Interviewer: An aspartate sits in a loop of our target, between an acidic helix and a greasy strand. The protein is a putative copper-importing P-type ATPase A from Methanobacteriales, possibly just one domain.

Target: MLKKAVVFDIAGTLIKRCRAVKNINTGKLSESGSLELVDKLGNSALVVMQIDTRKSIMKADPKEKLYDFLTNNAIDVDISYSSSNIRKNDILKKLKDNTVTMKEFQNVASYLKKKNNFIQLCSGSAFLFNVSNDEIEYIIAAGGQIFPHVACVIQTLKNQGIEPFIASGDRKESLHEIGKIINIPKENIFDTANTLRKEKIVVELKSRYKVMMVGNGPNDILAFKKADLSVLTLEQNEPISQSIIDEVDIVINNITELLDINF

Starting nanobody: QVQLQESGGGLVQAGGSLRLSCAASGNIDSNEVMGWYRQAPGKEREFVAAILGRGRTYYADSVKGRFTISRDNAKNTVYLQMNSLKPEDTAVYYCASGRGRYWGQGTQVTVSS

Predicted starting complex, target first:
């Protein structure tokens, strides 16, 4: 009799993508969508900072102006969405006189982390620039939060004799940090796994295990095809194509529903 | 062991309606994806409709607006209501669970012009 294993994807499967937004003018913190803010404000640009929030922004001098932080550290920015024709270099020139400091970015990231188990997987910072008045209107932090009850579900699966594994395209250090939180040992973590690698991991495990695959998106489709039981989770609440539905046996809406599966 | 049994097929005129039923016996997970597929003579089997455990439905483009899939978990039964039938809907219709972990024997639907 083969032992039983479950292979988990991470982002969208065990980790919810999270966002925090601060209105600079009112000080109000919320979890609103950033694209909707660009459309509502008009004549504006969502500017993403190309640096890790946890490792860099959180360690900055809080009194340092944004412009100085960007230029002193040679940090690039990109416009990810805009309702204006403004270019990133034009925004950078206008930031020279802007008084927003790194404290604002740190406050938004801390708010996100305080409300969630902030994890580096999608850790990023952005601001919404109003072209009409040359002001920063919103500060945005993005990250990942472990879905409710994940650690408990994993422990329960272990108690049932089901060995948990992770297969994810994310980096080794990030996955090992998550593994400590949810109690999956380093030996069971496969980092840097693209769609083809995930398939190979499932096939290799099938020599020793009956394998359940749990995932949420197109990068899991080949692993779904090879697993003994394939489970799609909708907990991230994102649209799912019919092509993925054809490749799964079971669809769940939250991770606790795994405990009801006869495997 | 899971067994799937289709019923409700038959001969119908174009523009008519049929309701197919798929009764499942054995232990089917309430979250199992259930679906209907069809195979016309000389063609590959094709997807028709699927229903998730909580009732969300998916349809092939060729049947959208004409066919409705539903399930009754208490009776362990999946239905396919087929309206506005066309001669090109003529096929053997199969009930399936999951990725085809279990298949029924099929029921013939013939739509005459």
């Amino acid at each position: 009799m083969l032992k039983k294993a479950v292979v988990f994807d991470i982002a969208g499967t065990l980790i919810k993508r999270c966002r925090a937004v601060k209105n600079i003018n009112t000080g109000k913190l919320s979890e609103s969508g950033s694209l909707e803010l660009v459309d509502k404000l008009g004549n504006s640009a969502l500017v993403v900072m190309q640096i890790d929030t946890r490792k860099s922004i959180m360690k900055a001098d809080p009194k340092e102006k944004l412009y100085d932080f960007l230029t002193n550290n040679a940090i690039d920015v990109d416009i990810s969405y805009s309702s204006s024709n403004i270019r990133k270099n034009d925004i950078l020139k206008k930031l020279k006189d802007n008084t927003v400091t790194m404290k604002e970015f740190q406050n938004v990231a801390s708010y996100l982390k305080k409300k969630n188990n902030f994890i580096q997987l999608c850790s990023g910072s952005a601001f919404l620039f109003n072209v009409s008045n040359d002001e920063i209107e919103y500060i945005i932090a993005a990250g990942g939060q472990i879905f409710p009850h994940v650690a408990c579900v994993i422990q329960t699966l272990k108690n049932q004799g089901i060995e948990p594994f992770i297969a994810s395209g994310d980096r080794k250090e990030s996955l090992h940090e998550i593994g400590k939180i949810i109690n999956i040992p380093k030996e069971n973590i496969f980092d840097t796994a693209n769609t083809l690698r995930k398939e190979k991991i499932v096939v290799e495990l099938k020599s020793r295990y009956k394998v359940m695959m749990v995932g949420n998106g197109p990068n899991d489709i080949l692993a779904f095809k090879k697993a003994d039981l394939s489970v799609l989770t909708l907990e991230q609440n994102e649209p799912i194509s019919q092509s993925i539905i054809d490749e799964v046996d079971i669809v769940i809406n939250n991770i606790t529903e795994l405990l009801d599966i006869n495997f | 062991q899971v067994q799937l049994q289709e019923s409700g097929g038959g001969l119908v005129q174009a523009g008519g309606s049929l309701r197919l039923s798929c009764a499942a016996s054995g232990n089917i997970d309430s979250n199992e994806v259930m679906g209907w597929y069809r195979q016309a003579p000389g063609k590959e089997r094709e997807f028709v409709a699927a229903i998730l455990g909580r009732g969300r439905t998916y349809y092939a483009d060729s049947v959208k607006g004409r066919f409705t899939i539903s399930r009754d978990n208490a009776k362990n039964t999946v239905y396919l209501q087929m309206n506005s039938l066309k001669p090109e809907d003529t096929a053997v219709y199969y009930c399936a669970s999951g990725r085809g972990r279990y298949w029924g024997q099929g029921t013939q639907v013939t739509v005459s012009s």

How should I read what follows?

Designer: Every structure and binding outcome here is predicted, and none is measured. Numbering runs sequentially along each chain, without an antibody scheme, making that aspartate D249. Each mutant is compared with the template, the best design so far. Swaps are always in the nanobody, and the residues they contact are the target's.

Interviewer: Start with N31D and L52F. In CDR1, N31 pairs backbones with V251 and hydrogen-bonds to E257, while L52 in CDR2 rests against I245 and V251.

Designer: The pair is predicted to be very harmful, leaving no reliable pose. Aspartate may repel E257, or phenylalanine may crowd the hydrophobic patch.

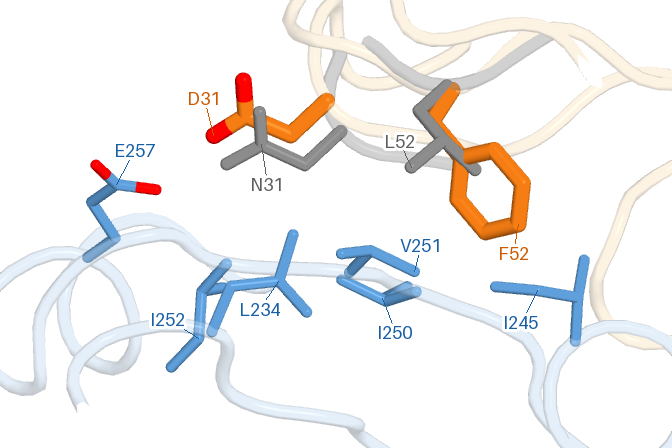
L52F and N31D overlaid on the template's pose near I245, V251 and E257, with old side chains gray, new ones orange and target residues blue. Dashes in these pictures mark polar contacts in a single prediction; the text follows the consensus of the predictions, so the two can differ.

Interviewer: What about R56K with G98L? R56 in CDR2 has no lasting contact, and G98 in CDR3 grazes V248 and D249.

Designer: A large predicted loss, with the binding position uncertain. Since R56K is conservative, I suspect there is little room for a side chain at 98.

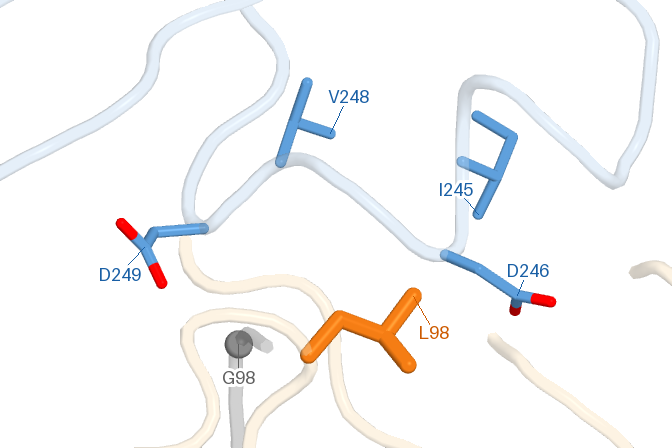
G98L superimposed on the template's pose beside V248 and D249.

Interviewer: Y58F and R99Y? Y58 in CDR2 leans on I245. R99 in CDR3 hydrogen-bonds to S230 and the backbones of F224, K225 and A227, lies along E247 to D249, and forms a salt bridge with D249.

Designer: The modelled interaction gets much weaker, and no convincing arrangement emerges. Tyrosine lacks arginine's charge and array of hydrogen-bond donors, which probably matters more than the hydroxyl lost at 58.

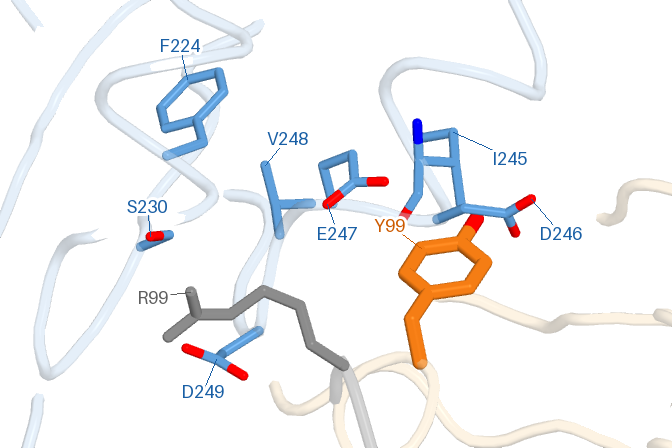
R99Y placed on the template's pose near F224, S230 and D249.

Interviewer: Take V33I with R99D. Besides that arginine's network, this involves V33 in CDR1, which pairs backbones with D249 and nestles against it and I250.

Designer: That is predicted to be strongly deleterious, with no dependable pose. A negative charge facing D249 is the likely problem, and it obscures any effect of the isoleucine.

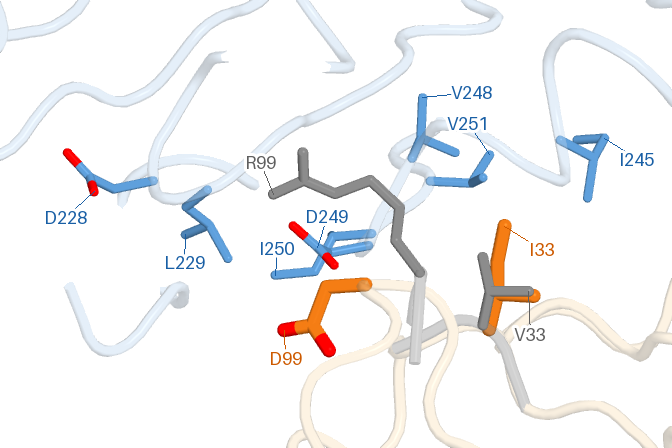
R99D and V33I overlaid on the template's pose around D249 and I250.

Interviewer: And N31R with E32Y? N31 holds V251 and E257, and E32 sits near the similarly charged D249.

Designer: A clear predicted gain, so this becomes the template. R31 keeps the V251 backbone pairing, hydrogen-bonds to the E257 backbone, and forms salt bridges with E257 and D260. Y32 lies against L229, D249 and I250. R101 in CDR3 also picks up the D228 backbone and a salt bridge with D249. Better charge matching and added packing could both contribute.

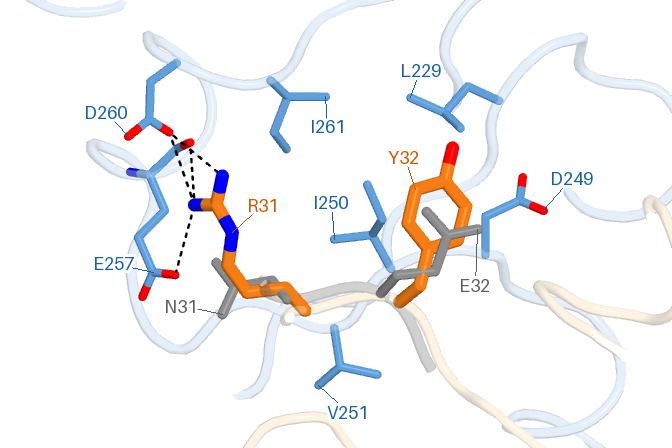
N31R and E32Y with L229, D249, I250, E257 and D260.

Interviewer: On that template, what do G98L and R99D do? G98 skims V248 and D249, and R99 still spans F224, S230 and D249.

Designer: They are expected to reduce affinity sharply, and the pose is unresolved. The revised CDR1 apparently cannot offset added bulk and reversed charge in CDR3.

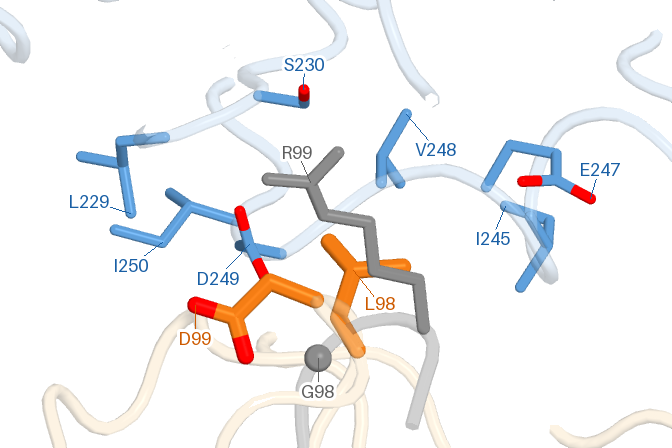
R99D and G98L laid over the template's pose near S230, V248 and D249.

Interviewer: How about A50I and R99F? A50 in CDR2 only brushes I245, and R99 has its usual polar partners.

Designer: This is predicted to be very harmful, with no trustworthy placement. Phenylalanine offers neither charge nor side-chain hydrogen bonds, which could suffice as an explanation whatever isoleucine does.

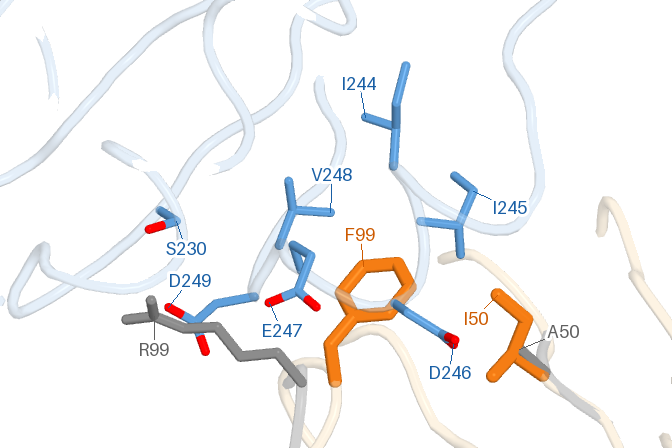
R99F and A50I superimposed on the template's pose near I245, S230 and D249.

Interviewer: R31H with A50Q? R31 bridges to E257 and D260, while A50 is just within reach of I245.

Designer: The modelled interaction weakens greatly and has no settled geometry. Histidine is shorter and mostly uncharged, so it probably cannot keep those bridges. Glutamine may also fit poorly beside I245.

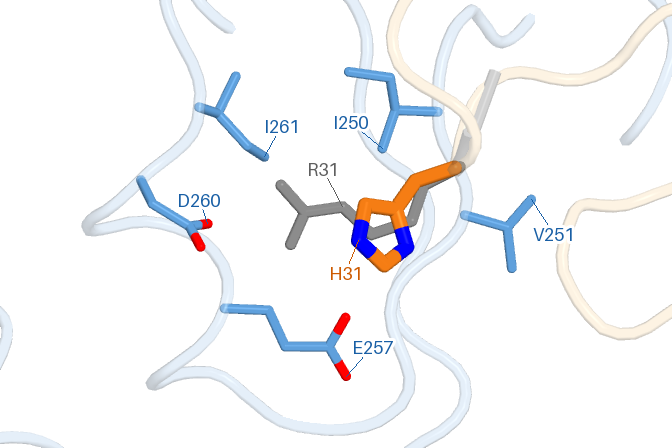
R31H overlaid on the template's pose near V251, E257 and D260.

Interviewer: Consider V33A and R99I. V33 pairs backbones with D249, the residue R99 holds by charge.

Designer: Another large predicted loss, without a credible pose. Alanine could in principle keep a backbone bond, so I suspect the greasy isoleucine in arginine's polar niche.

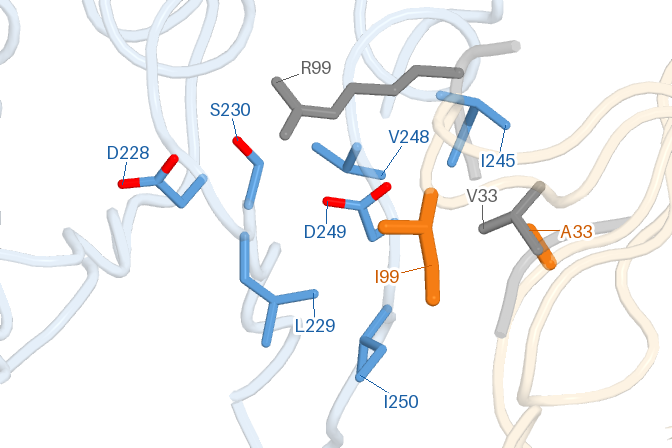
R99I and V33A placed on the template's pose around S230, V248 and D249.

Interviewer: What of L52M and G98K? L52 covers I245 and V251, and G98 lightly meets V248 and D249.

Designer: They are predicted to be highly deleterious, and the docking is uncertain. Lysine's charge should suit this surface, so perhaps position 98 needs glycine's smallness or flexibility. Methionine may share the blame.

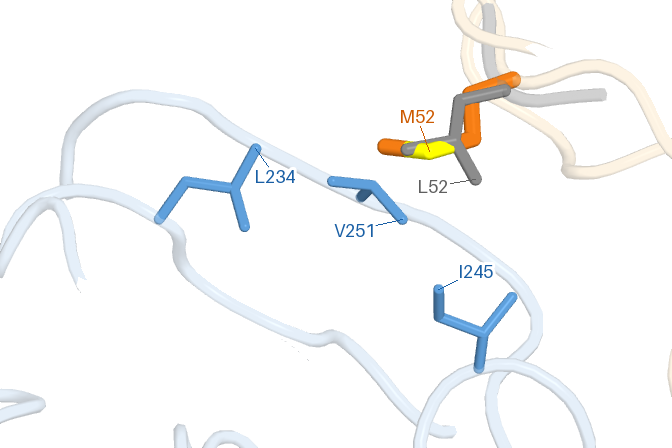
L52M with L234, I245 and V251.

Interviewer: V33H and Y58M? V33 has its backbone link to D249, and Y58 now rests on Q242 and I245.

Designer: The modelled interaction gets plainly weaker. H33 keeps that link and adds hydrogen bonds to the I245 and V248 backbones, M58 reaches I240 as well, and R56 meets L234. However, R31 loses its backbone bonds with V251 and E257 and its bridge to D260. The new contacts seem to come at the cost of displacing CDR1.

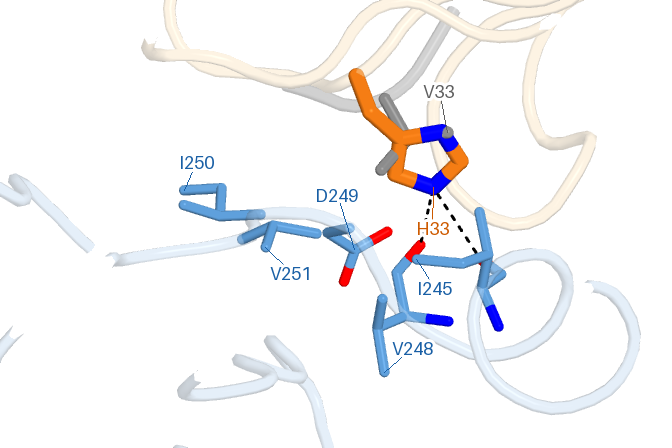
V33H with I245, V248 and D249.

Interviewer: And R31S with R99K? The old arginines engage E257 and D260 on one side, and F224, S230 and D249 on the other.

Designer: Those are expected to reduce affinity, though a pose survives. S31 merely brushes D249 and I250. K99 still bonds to S230 and the F224 and A227 backbones, but loses K225 and the D249 salt bridge. Lysine looks like a partial substitute, while serine seems too short to reach the acids.

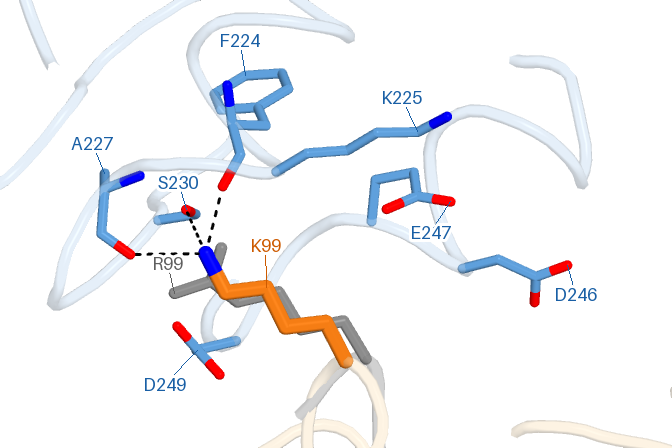
R99K with F224, A227, S230 and D249.

Interviewer: What happens with G100K and R101G in CDR3? G100 has no regular partner, and R101 binds D249 and the D228 backbone.

Designer: They are predicted to be strongly beneficial, and both enter the template. K100 hydrogen-bonds to S230 and the F224 backbone and forms a salt bridge with D249, which G101 scarcely contacts. R99 releases F224, K225 and A227 and bridges to D246, where framework residue F47 now packs too. The likely advantage is that lysine takes over the niche, freeing arginine for another acid. Glycine may ease that rearrangement.

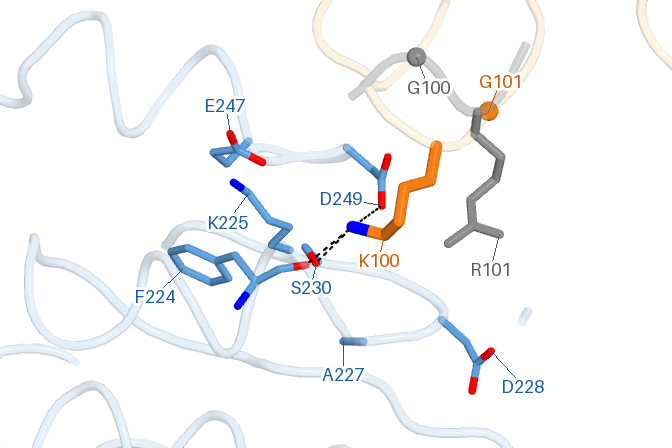
G100K and R101G near F224, D228, S230 and D249, with the old binder laid onto the new pose.

Interviewer: Y32N and V33L? Y32 lies over D249 and I250, and V33 pairs backbones with D249.

Designer: A large predicted loss, with no clear pose. Asparagine gives up the ring's packing surface, and leucine might disturb the backbone pairing.

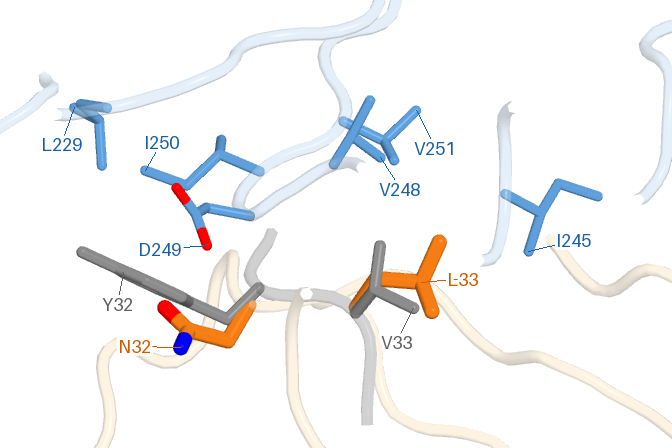
V33L and Y32N overlaid on the template's pose near D249 and I250.

Interviewer: So which design comes out best?

Designer: The one carrying N31R, E32Y, G100K and R101G. Its modelled interface is confident, and it is predicted to bind far better than the starting nanobody.

Its sequence: QVQLQESGGGLVQAGGSLRLSCAASGNIDSRYVMGWYRQAPGKEREFVAAILGRGRTYYADSVKGRFTISRDNAKNTVYLQMNSLKPEDTAVYYCASGRKGYWGQGTQVTVSS

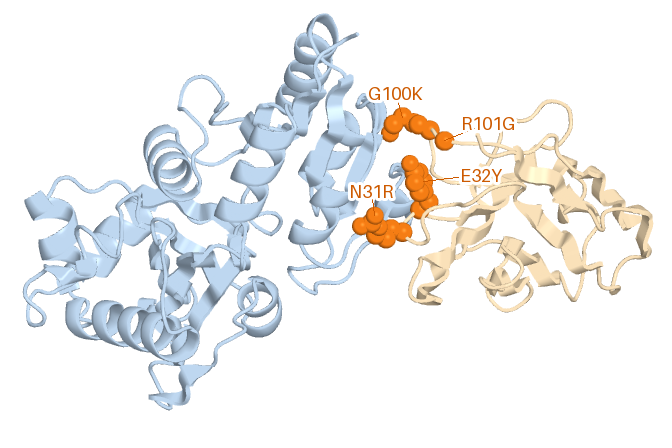
The whole final complex, with the target pale blue, the binder pale orange and side chains that differ from the start as orange spheres.

Interviewer: What does this target want from a binder?

Designer: The predictions favor long, positive side chains facing its acids: R31 for E257 and D260, R99 for D246, and K100 for D249 and the niche at F224 and S230. They favor backbone pairing from positions 31 and 33 to V251 and D249, with valine at 33. Packing comes from an aromatic Y32 over I250, L52 against I245 and V251, and F47 and Y58 by Q242.

They disfavor acidic residues at 31, 32 and 99, aromatic or aliphatic replacements for R99, and added bulk at 50 or 98. Because the swaps all come in pairs, these preferences for individual positions remain inferences.